# Fitting a nanobody to a helical patch on a DUF3572 protein

This site on a DUF3572 domain-containing protein from an unclassified Pararhizobium poses a mixed chemical problem. Its helices and loops place nonpolar residues beside acidic, basic and amide groups, so a binder has to cover greasy surface without stranding polar atoms away from water.

The target sequence, possibly one domain of the protein, is: MKHKANFERTNRESAEATAVQALGFLAQDKFVLERFLSVTGIAPDRVRQAAATPGFLAGVLDYIMQNESLLLTFSANHNVDAETIVAAHRCLCGPNSE

The starting nanobody (VHH) is: QVQLVESGGGLVQAGGSLRLSCAASGNFYKILAMGWYRQTPGSQRELVATIIVKGGRFAGNTNYVDSVKGRFTISGDNAKNTVYLQMSSLKPEDTAVYYCNLLAISADDDWIYNYWGQGTQVTVSS

Computed backbone of the complex, before any changes:
């Protein structure tokens, strides 16, 4: 049994934590964060309420996944592999069935 | 204005322990996460550990770089807006400047910012 991630599944809390870390990565450069908001059409005064919602957080991960340079840099600097990022995005985009 | 007050660094022999602390103050609408990064000369700043704030409390959701797992523990004190890094079984490779990081929404302009401490030196002698 060499499958290290055998049942380490992405739950909602873990997915949200990954997305918050990704948001922090984008926010390390104000220019990068502004570009993200511009592309997604989020007004600056809407960021406050949006930052803790699954839709916003899913959008953060989607943006990183669509930009290979950002994906590789985030993954390396935060010790988060791409599979974890994809799983987190899937979890946050899925219906919240309770 | 935002202030991050770091303490607890210093010189320690390999195998020893240190506890870093970082207290955040400022006009925040919401703190999203706190954590610790480290940097050696000529290298980029790397993540050490983070802890997420959810519902106004430091959540149990933490992330560590692989090289410190099982040796370092991040925790928080909600009442003080303070995060701690308990470092045990220290190795010479852990020698670096350690920076406190705060990801928060400022109450002044409702924008998301990363805030950084001034850094505290940790030196582990062999």
């Amino acid at each position: 049994m060499k499958h290290k991630a055998n049942f380490e599944r992405t739950n909602r809390e873990s997915a949200e934590a990954t997305a918050v870390q990704a948001l922090g990565f984008l926010a390390q450069d104000k220019f990068v964060l502004e570009r993200f908001l511009s592309v997604t059409g989020i007004a600056p005064d809407r960021v406050r309420q949006a930052a803790a919602t699954p839709g916003f957080l899913a959008g953060v991960l989607d943006y990183i996944m669509q930009n290979e340079s950002l994906l590789l840099t985030f993954s390396a600097n935060h010790n988060v592999d791409a599979e974890t990022i994809v799983a987190a995005h899937r979890c946050l985009c899925g219906p919240n069935s309770e | 204005q935002v202030q991050l007050v770091e303490s607890g660094g210093g010189l320690v022999q390999a195998g020893g322990s240190l506890r870093l602390s970082c207290a955040a103050s400022g006009n925040f609408y919401k703190i999203l996460a706190m954590g610790w990064y480290r940097q050696t000369p000529g290298s980029q700043r790397e993540l050490v550990a983070t802890i997420i704030v959810k519902g106004g409390r430091f959540a149990g959701n933490t992330n560590y770089v692989d090289s410190v797992k099982g040796r370092f523990t991040i925790s928080g004190d909600n009442a003080k807006n303070t995060v701690y890094l308990q470092m045990s079984s220290l190795k010479p490779e852990d020698t670096a400047v350690y920076y406190c990081n705060l990801l928060a929404i400022s109450a002044d302009d409702d924008w998301i910012y990363n805030y950084w401490g001034q850094g505290t030196q940790v030196t582990v002698s062999s």

Every structure here is a model, and every verdict on binding is computed from a modelled interface rather than measured. Residues are numbered sequentially along each chain, not by an antibody scheme. Each trial changes the working design, meaning the best binder so far.

## The helical face and its edges

Binder L103, in CDR3, rests against target G24. Is L103S a change to keep or to cut? Cut; predicted binding worsens sharply. The variant has no reliable placement on the target. Glycine leaves room on a helix surface, and leucine probably fills it in a way that small, polar serine cannot.

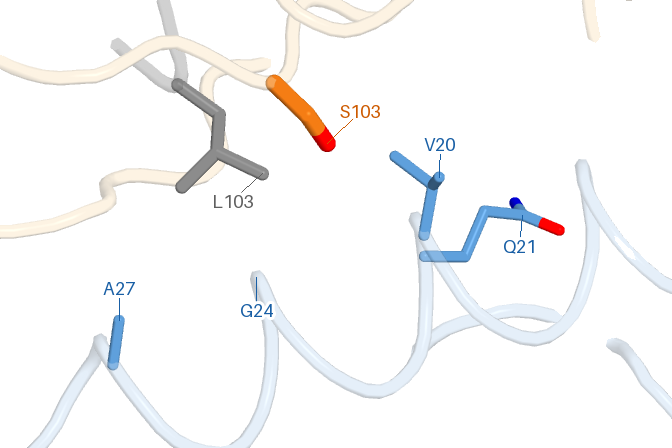
L103S near target V20, Q21, G24 and A27, with the old side chain gray, the new one orange and target residues blue. These views use one predicted model apiece and draw its polar contacts as dashes; the text goes by what most predictions agree on, which may be fewer bonds.

Binder K54 forms a salt bridge with target E16, W111 covers target L33, E34, L37 and P44, and N114 touches target Q28 and hydrogen-bonds to the G24 backbone. Does K54R/W111N/N114S bind more tightly or more loosely? More tightly, by prediction, and it becomes the working design. R54 pairs with both target E13 and E16, N111 only grazes the target, S114 meets target A27, and binder W116 gains contact with target Q28. Arginine's reach may help, but the three changes cannot be credited separately.

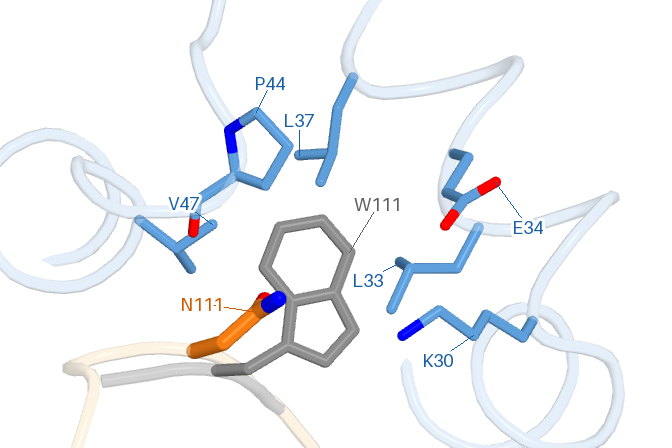
W111N beside target L33, E34, L37, P44 and V47.

Binder T50 only brushes target Q21, as N111 does target L37, P44 and V47. Does T50A/N111S give the target a stronger partner? Yes, a stronger one in the model, and both changes carry forward. A50 makes no lasting contact, while S111 hydrogen-bonds to the backbone of target P44. That bond may steady CDR3, though alanine could also contribute.

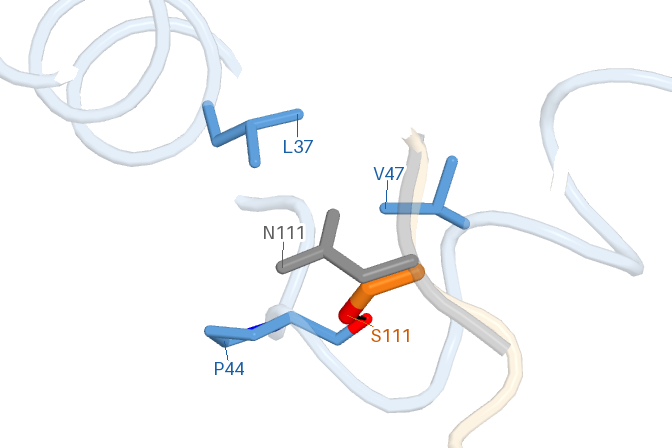
N111S beside target L37, P44 and V47.

## CDR3 and its target partners

Binder D110 lies against target R48, making a salt bridge and a hydrogen bond between their backbones. Does D110E improve binding? No, it is predicted to bind worse. E110 retains the packing and salt bridge, but the backbone bond disappears, as does the bond from binder S111 to target P44. The extra methylene probably pushes the loop out of alignment.

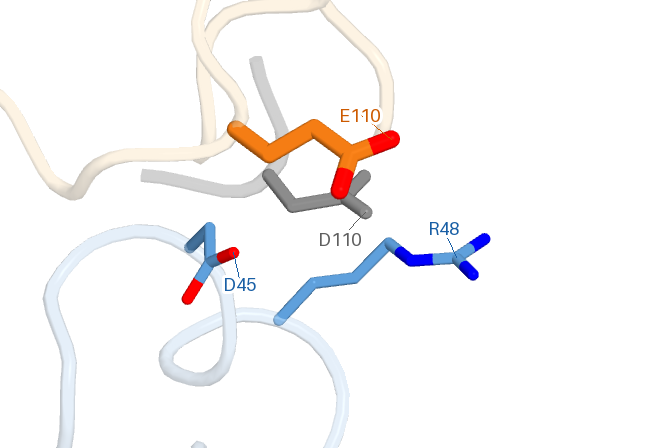
D110E beside target D45 and R48.

Binder S114 sits against target A27 and Q28. Would S114K make a stronger or weaker binder? Far weaker, by prediction. No convincing complex emerges, perhaps because a long, charged side chain cannot fit so close to the helix.

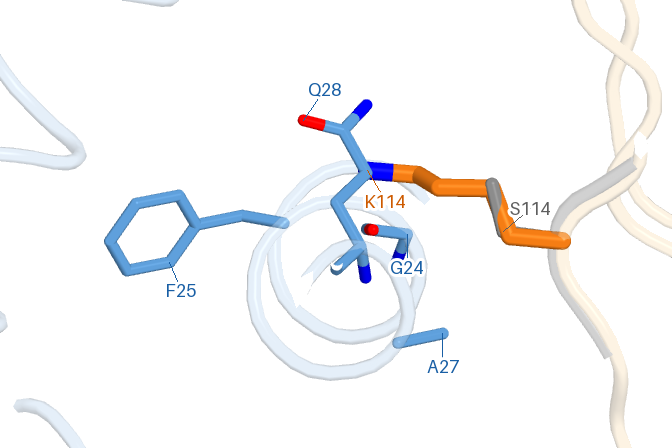
S114K laid onto the earlier design's pose, near target G24, F25, A27 and Q28.

Binder I105 leans on target R48, and S114 on target A27 and Q28. What is the call on I105E/S114F: keep or cut? Cut; computed binding falls steeply. The model finds no dependable arrangement. Lost nonpolar packing at binder position 105 or crowding at 114 could each be responsible.

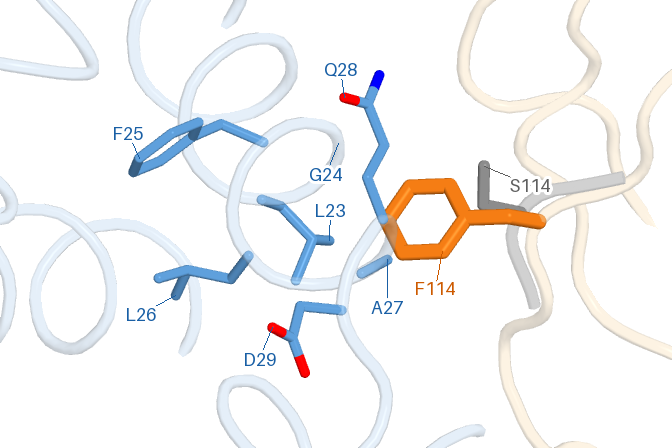
S114F laid onto the earlier design's pose, near target L23, G24, A27 and Q28.

## CDR1 and CDR2

Binder A33 skims target V20, A50 has no regular partner, and R54 forms a salt bridge with target E13. Does A33G/A50T/R54K hold the target more tightly or more loosely? Much more loosely, the model suggests. G33 loses touch with the target, T50 hydrogen-bonds to target Q21, and K54 pairs with target E16. The framework gains some packing, but its Y37, N63 and Y64 lose hydrogen bonds to target Q28, H78 and N79, respectively. The whole binder may have shifted, with no single change clearly to blame.

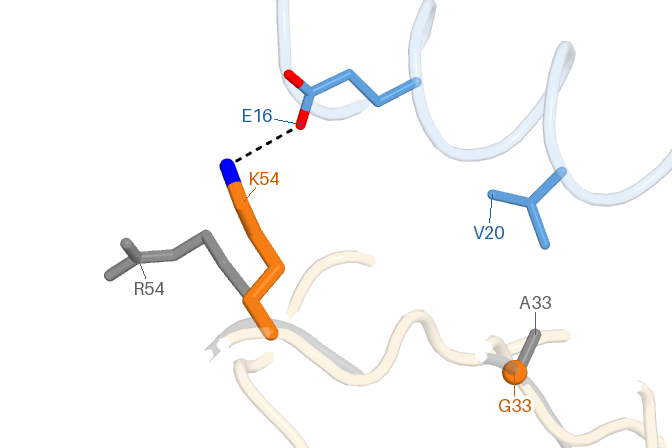
R54K and A33G near target E16 and V20, with the old binder laid onto the new pose.

Binder Y29, in CDR1, lies against target R48. Does Y29D offer the target a stronger partner? No, a much weaker one is predicted. D29 still touches R48 and adds a salt bridge, yet binder S111 loses its bond to target P44. An exposed charge pair may be poor compensation for an aromatic ring against arginine.

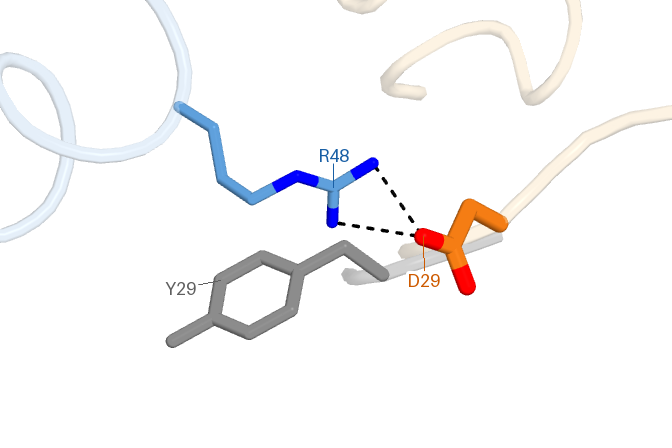
Y29D beside target R48.

Binder A33 makes only glancing contact with target V20. Does A33P make the nanobody bind better? No, expected binding is far worse. The bound arrangement becomes uncertain, so contacts offer no explanation. Proline may distort the backbone where CDR1 joins the framework.

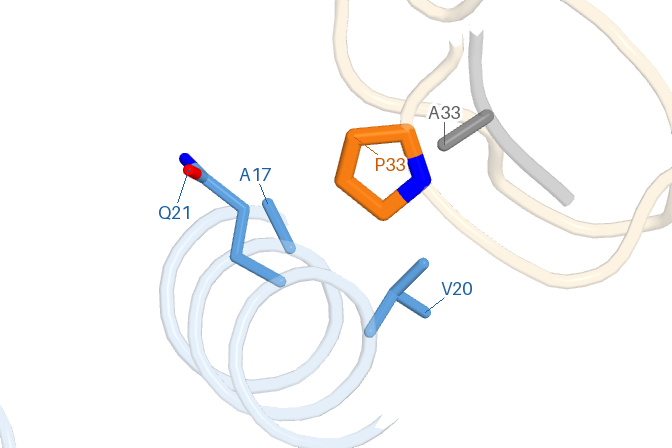
A33P laid onto the earlier design's pose, near target A17, V20 and Q21.

## Around target R48

Binder I105 touches the side of the interface formed by target R48. Would I105L leave the binder stronger or weaker? Much weaker in the prediction. L105 still meets R48, but binder Y64, D110 and S111 lose hydrogen bonds to target N79, R48 and P44, respectively. Merely moving a side-chain branch seems enough to alter how the binder sits.

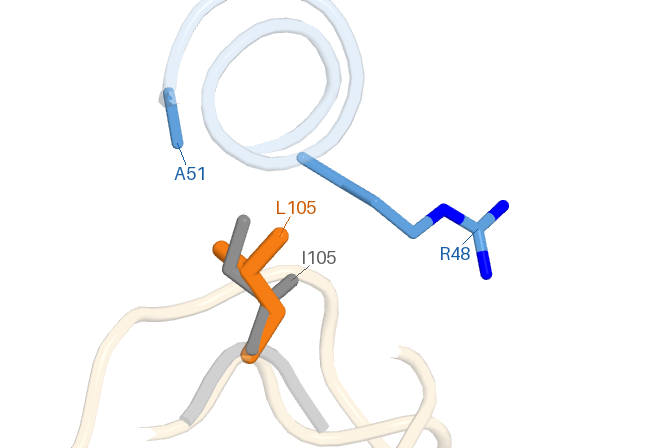
I105L beside target R48 and A51.

Binder R54 pairs with target E13, while D110 holds target R48 through both side chain and backbone. Should R54F/D110P be kept or cut? Cut; modelled binding is far poorer. No trustworthy placement results. Both changes remove a charge, and proline also lacks a backbone NH, so several losses may combine.

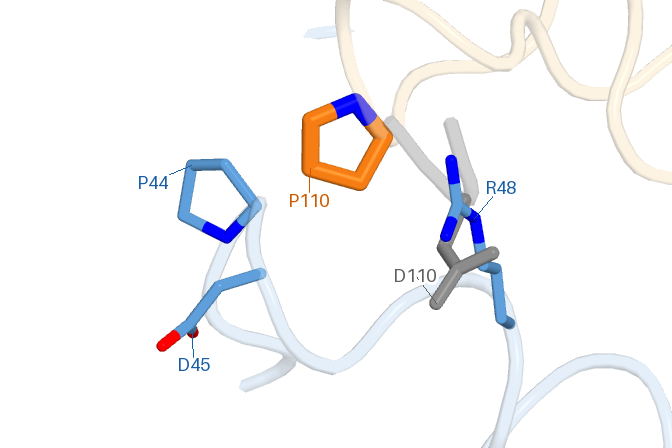
D110P beside target P44, D45 and R48.

Binder I105 and D110 both contact target R48, while D109 hardly reaches target D45. Is the grip of I105Q/D109M/D110I tighter or looser? Far looser, as computed. The model cannot settle on a complex. Removing acidic groups near arginine is a plausible cause, but the change at binder position 105 may matter too.

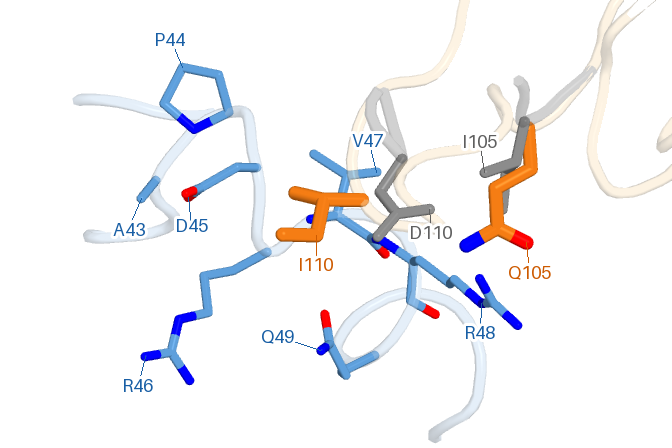
D110I and I105Q laid onto the earlier design's pose, near target P44, D45, V47 and R48.

Binder D110 supplies a negative charge to target R48. Does D110M alone yield a stronger partner? No, a far weaker one by prediction. Its position on the target is unresolved. Together with D110E, this suggests that both the charge and the short reach of aspartate matter.

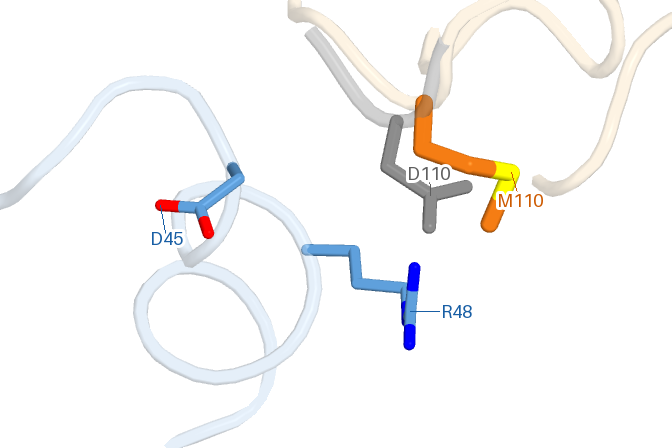
D110M beside target D45 and R48.

## The nonpolar patch around target V20 and L23

Binder L32, in CDR1, lightly contacts target V20 and L23. Does L32Y improve binding? Yes, predicted binding goes up, and this becomes the working design. Y32 settles against both residues. Binder I105 gains contact with target V47 and binder R54 bonds to the backbone of target E13, although binder Y37 loses a hydrogen bond to target H78. The larger ring probably fills space that leucine leaves open.

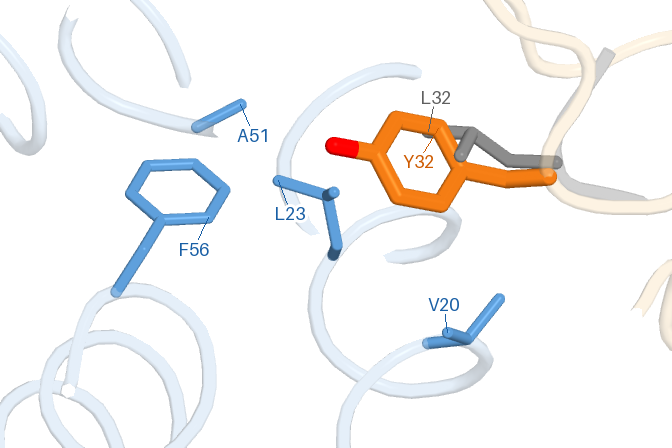
L32Y beside target V20, L23, A51 and F56.

Binder I52, in CDR2, covers target A17 and V20, while I105 meets target V47 and R48. Would I52V/I105V be stronger or weaker? Weaker, according to the model. V52 keeps the same partners, but V105 no longer reaches target V47, and binder R54 loses its bond to the target E13 backbone. Shorter side chains likely loosen the fit, though neither change is tested alone.

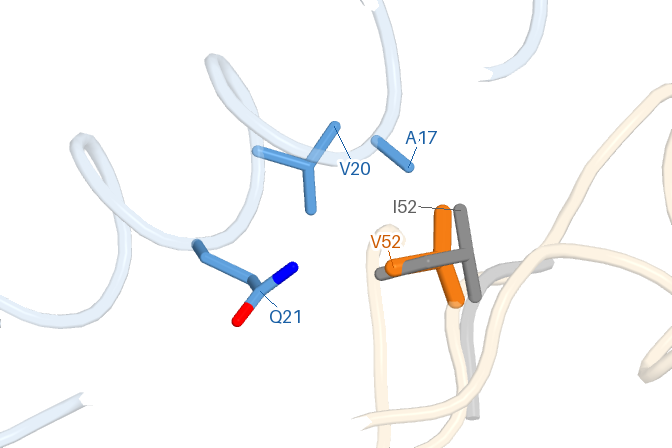
I52V beside target A17, V20 and Q21.

Binder I112, in CDR3, nestles among target L23, L33 and V47. Is I112K one to keep or to cut? Cut; predicted binding drops greatly. No credible bound structure remains, probably because burying a charge among these hydrocarbon side chains is costly.

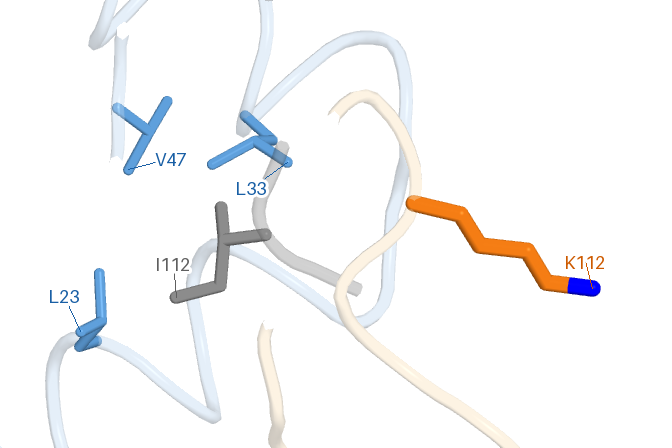
I112K laid onto the earlier design's pose, near target L23, L33 and V47.

Binder Y29 rests on target R48, and Y32 on target V20 and L23. Does Y29F/Y32I bind more tightly or more loosely? Far more loosely, by prediction. F29 still meets R48, but I32 retains only V20. Binder I105 and D110 lose their contacts with target V47, and binder R54 loses its bond to the target E13 backbone. This undoes gains seen with L32Y, pointing to the missing ring, although loss of the Y29 hydroxyl may also count.

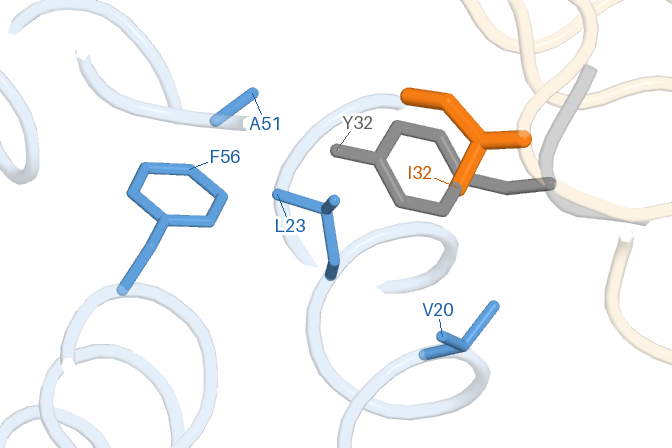
Y32I beside target V20, L23, A51 and F56.

## The whole interface

The best design overall carries L32Y/T50A/K54R/W111S/N114S. It is predicted to bind far better than the starting nanobody, and its interface is modelled with confidence.

Its sequence is: QVQLVESGGGLVQAGGSLRLSCAASGNFYKIYAMGWYRQTPGSQRELVAAIIVRGGRFAGNTNYVDSVKGRFTISGDNAKNTVYLQMSSLKPEDTAVYYCNLLAISADDDSIYSYWGQGTQVTVSS

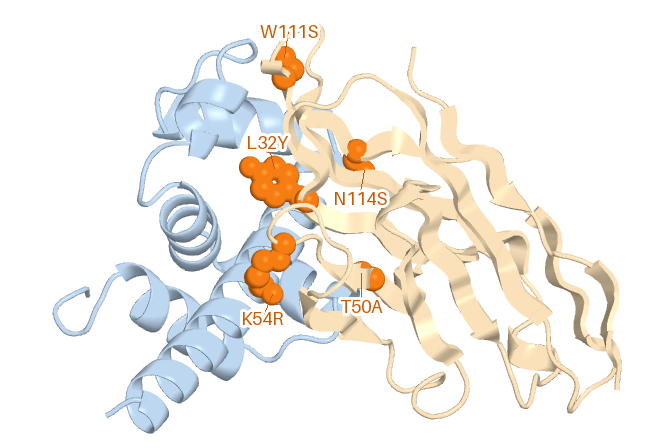
The final complex, with the target pale blue, the binder pale orange and side chains that differ from the start as orange spheres.

What does this target want from a binder? The predictions favor close nonpolar packing at the center: binder L103 over target L23 and G24, I112 among target L23, L33 and V47, and an aromatic Y32 on target V20 and L23, with binder I52 alongside. Around target R48, they favor the binder's aromatic Y29, the particular shape of I105 and the short, acidic D110.

At the edges, the favored binder has R54 facing target E13 and E16, S111 bonding to the backbone of target P44, and a small S114 against target A27 and Q28, although each of these arrives with other changes. Framework residues Y37, N63, Y64 and D66 add hydrogen bonds across target Q21, Q28, H78 and N79.

The predictions argue against serine at binder position 103, lysine at 112 or 114, proline at 33, and a longer or uncharged residue at 110. They also discourage trading the ring at 29 for a salt bridge, or assuming that a swap as mild as isoleucine to leucine is harmless.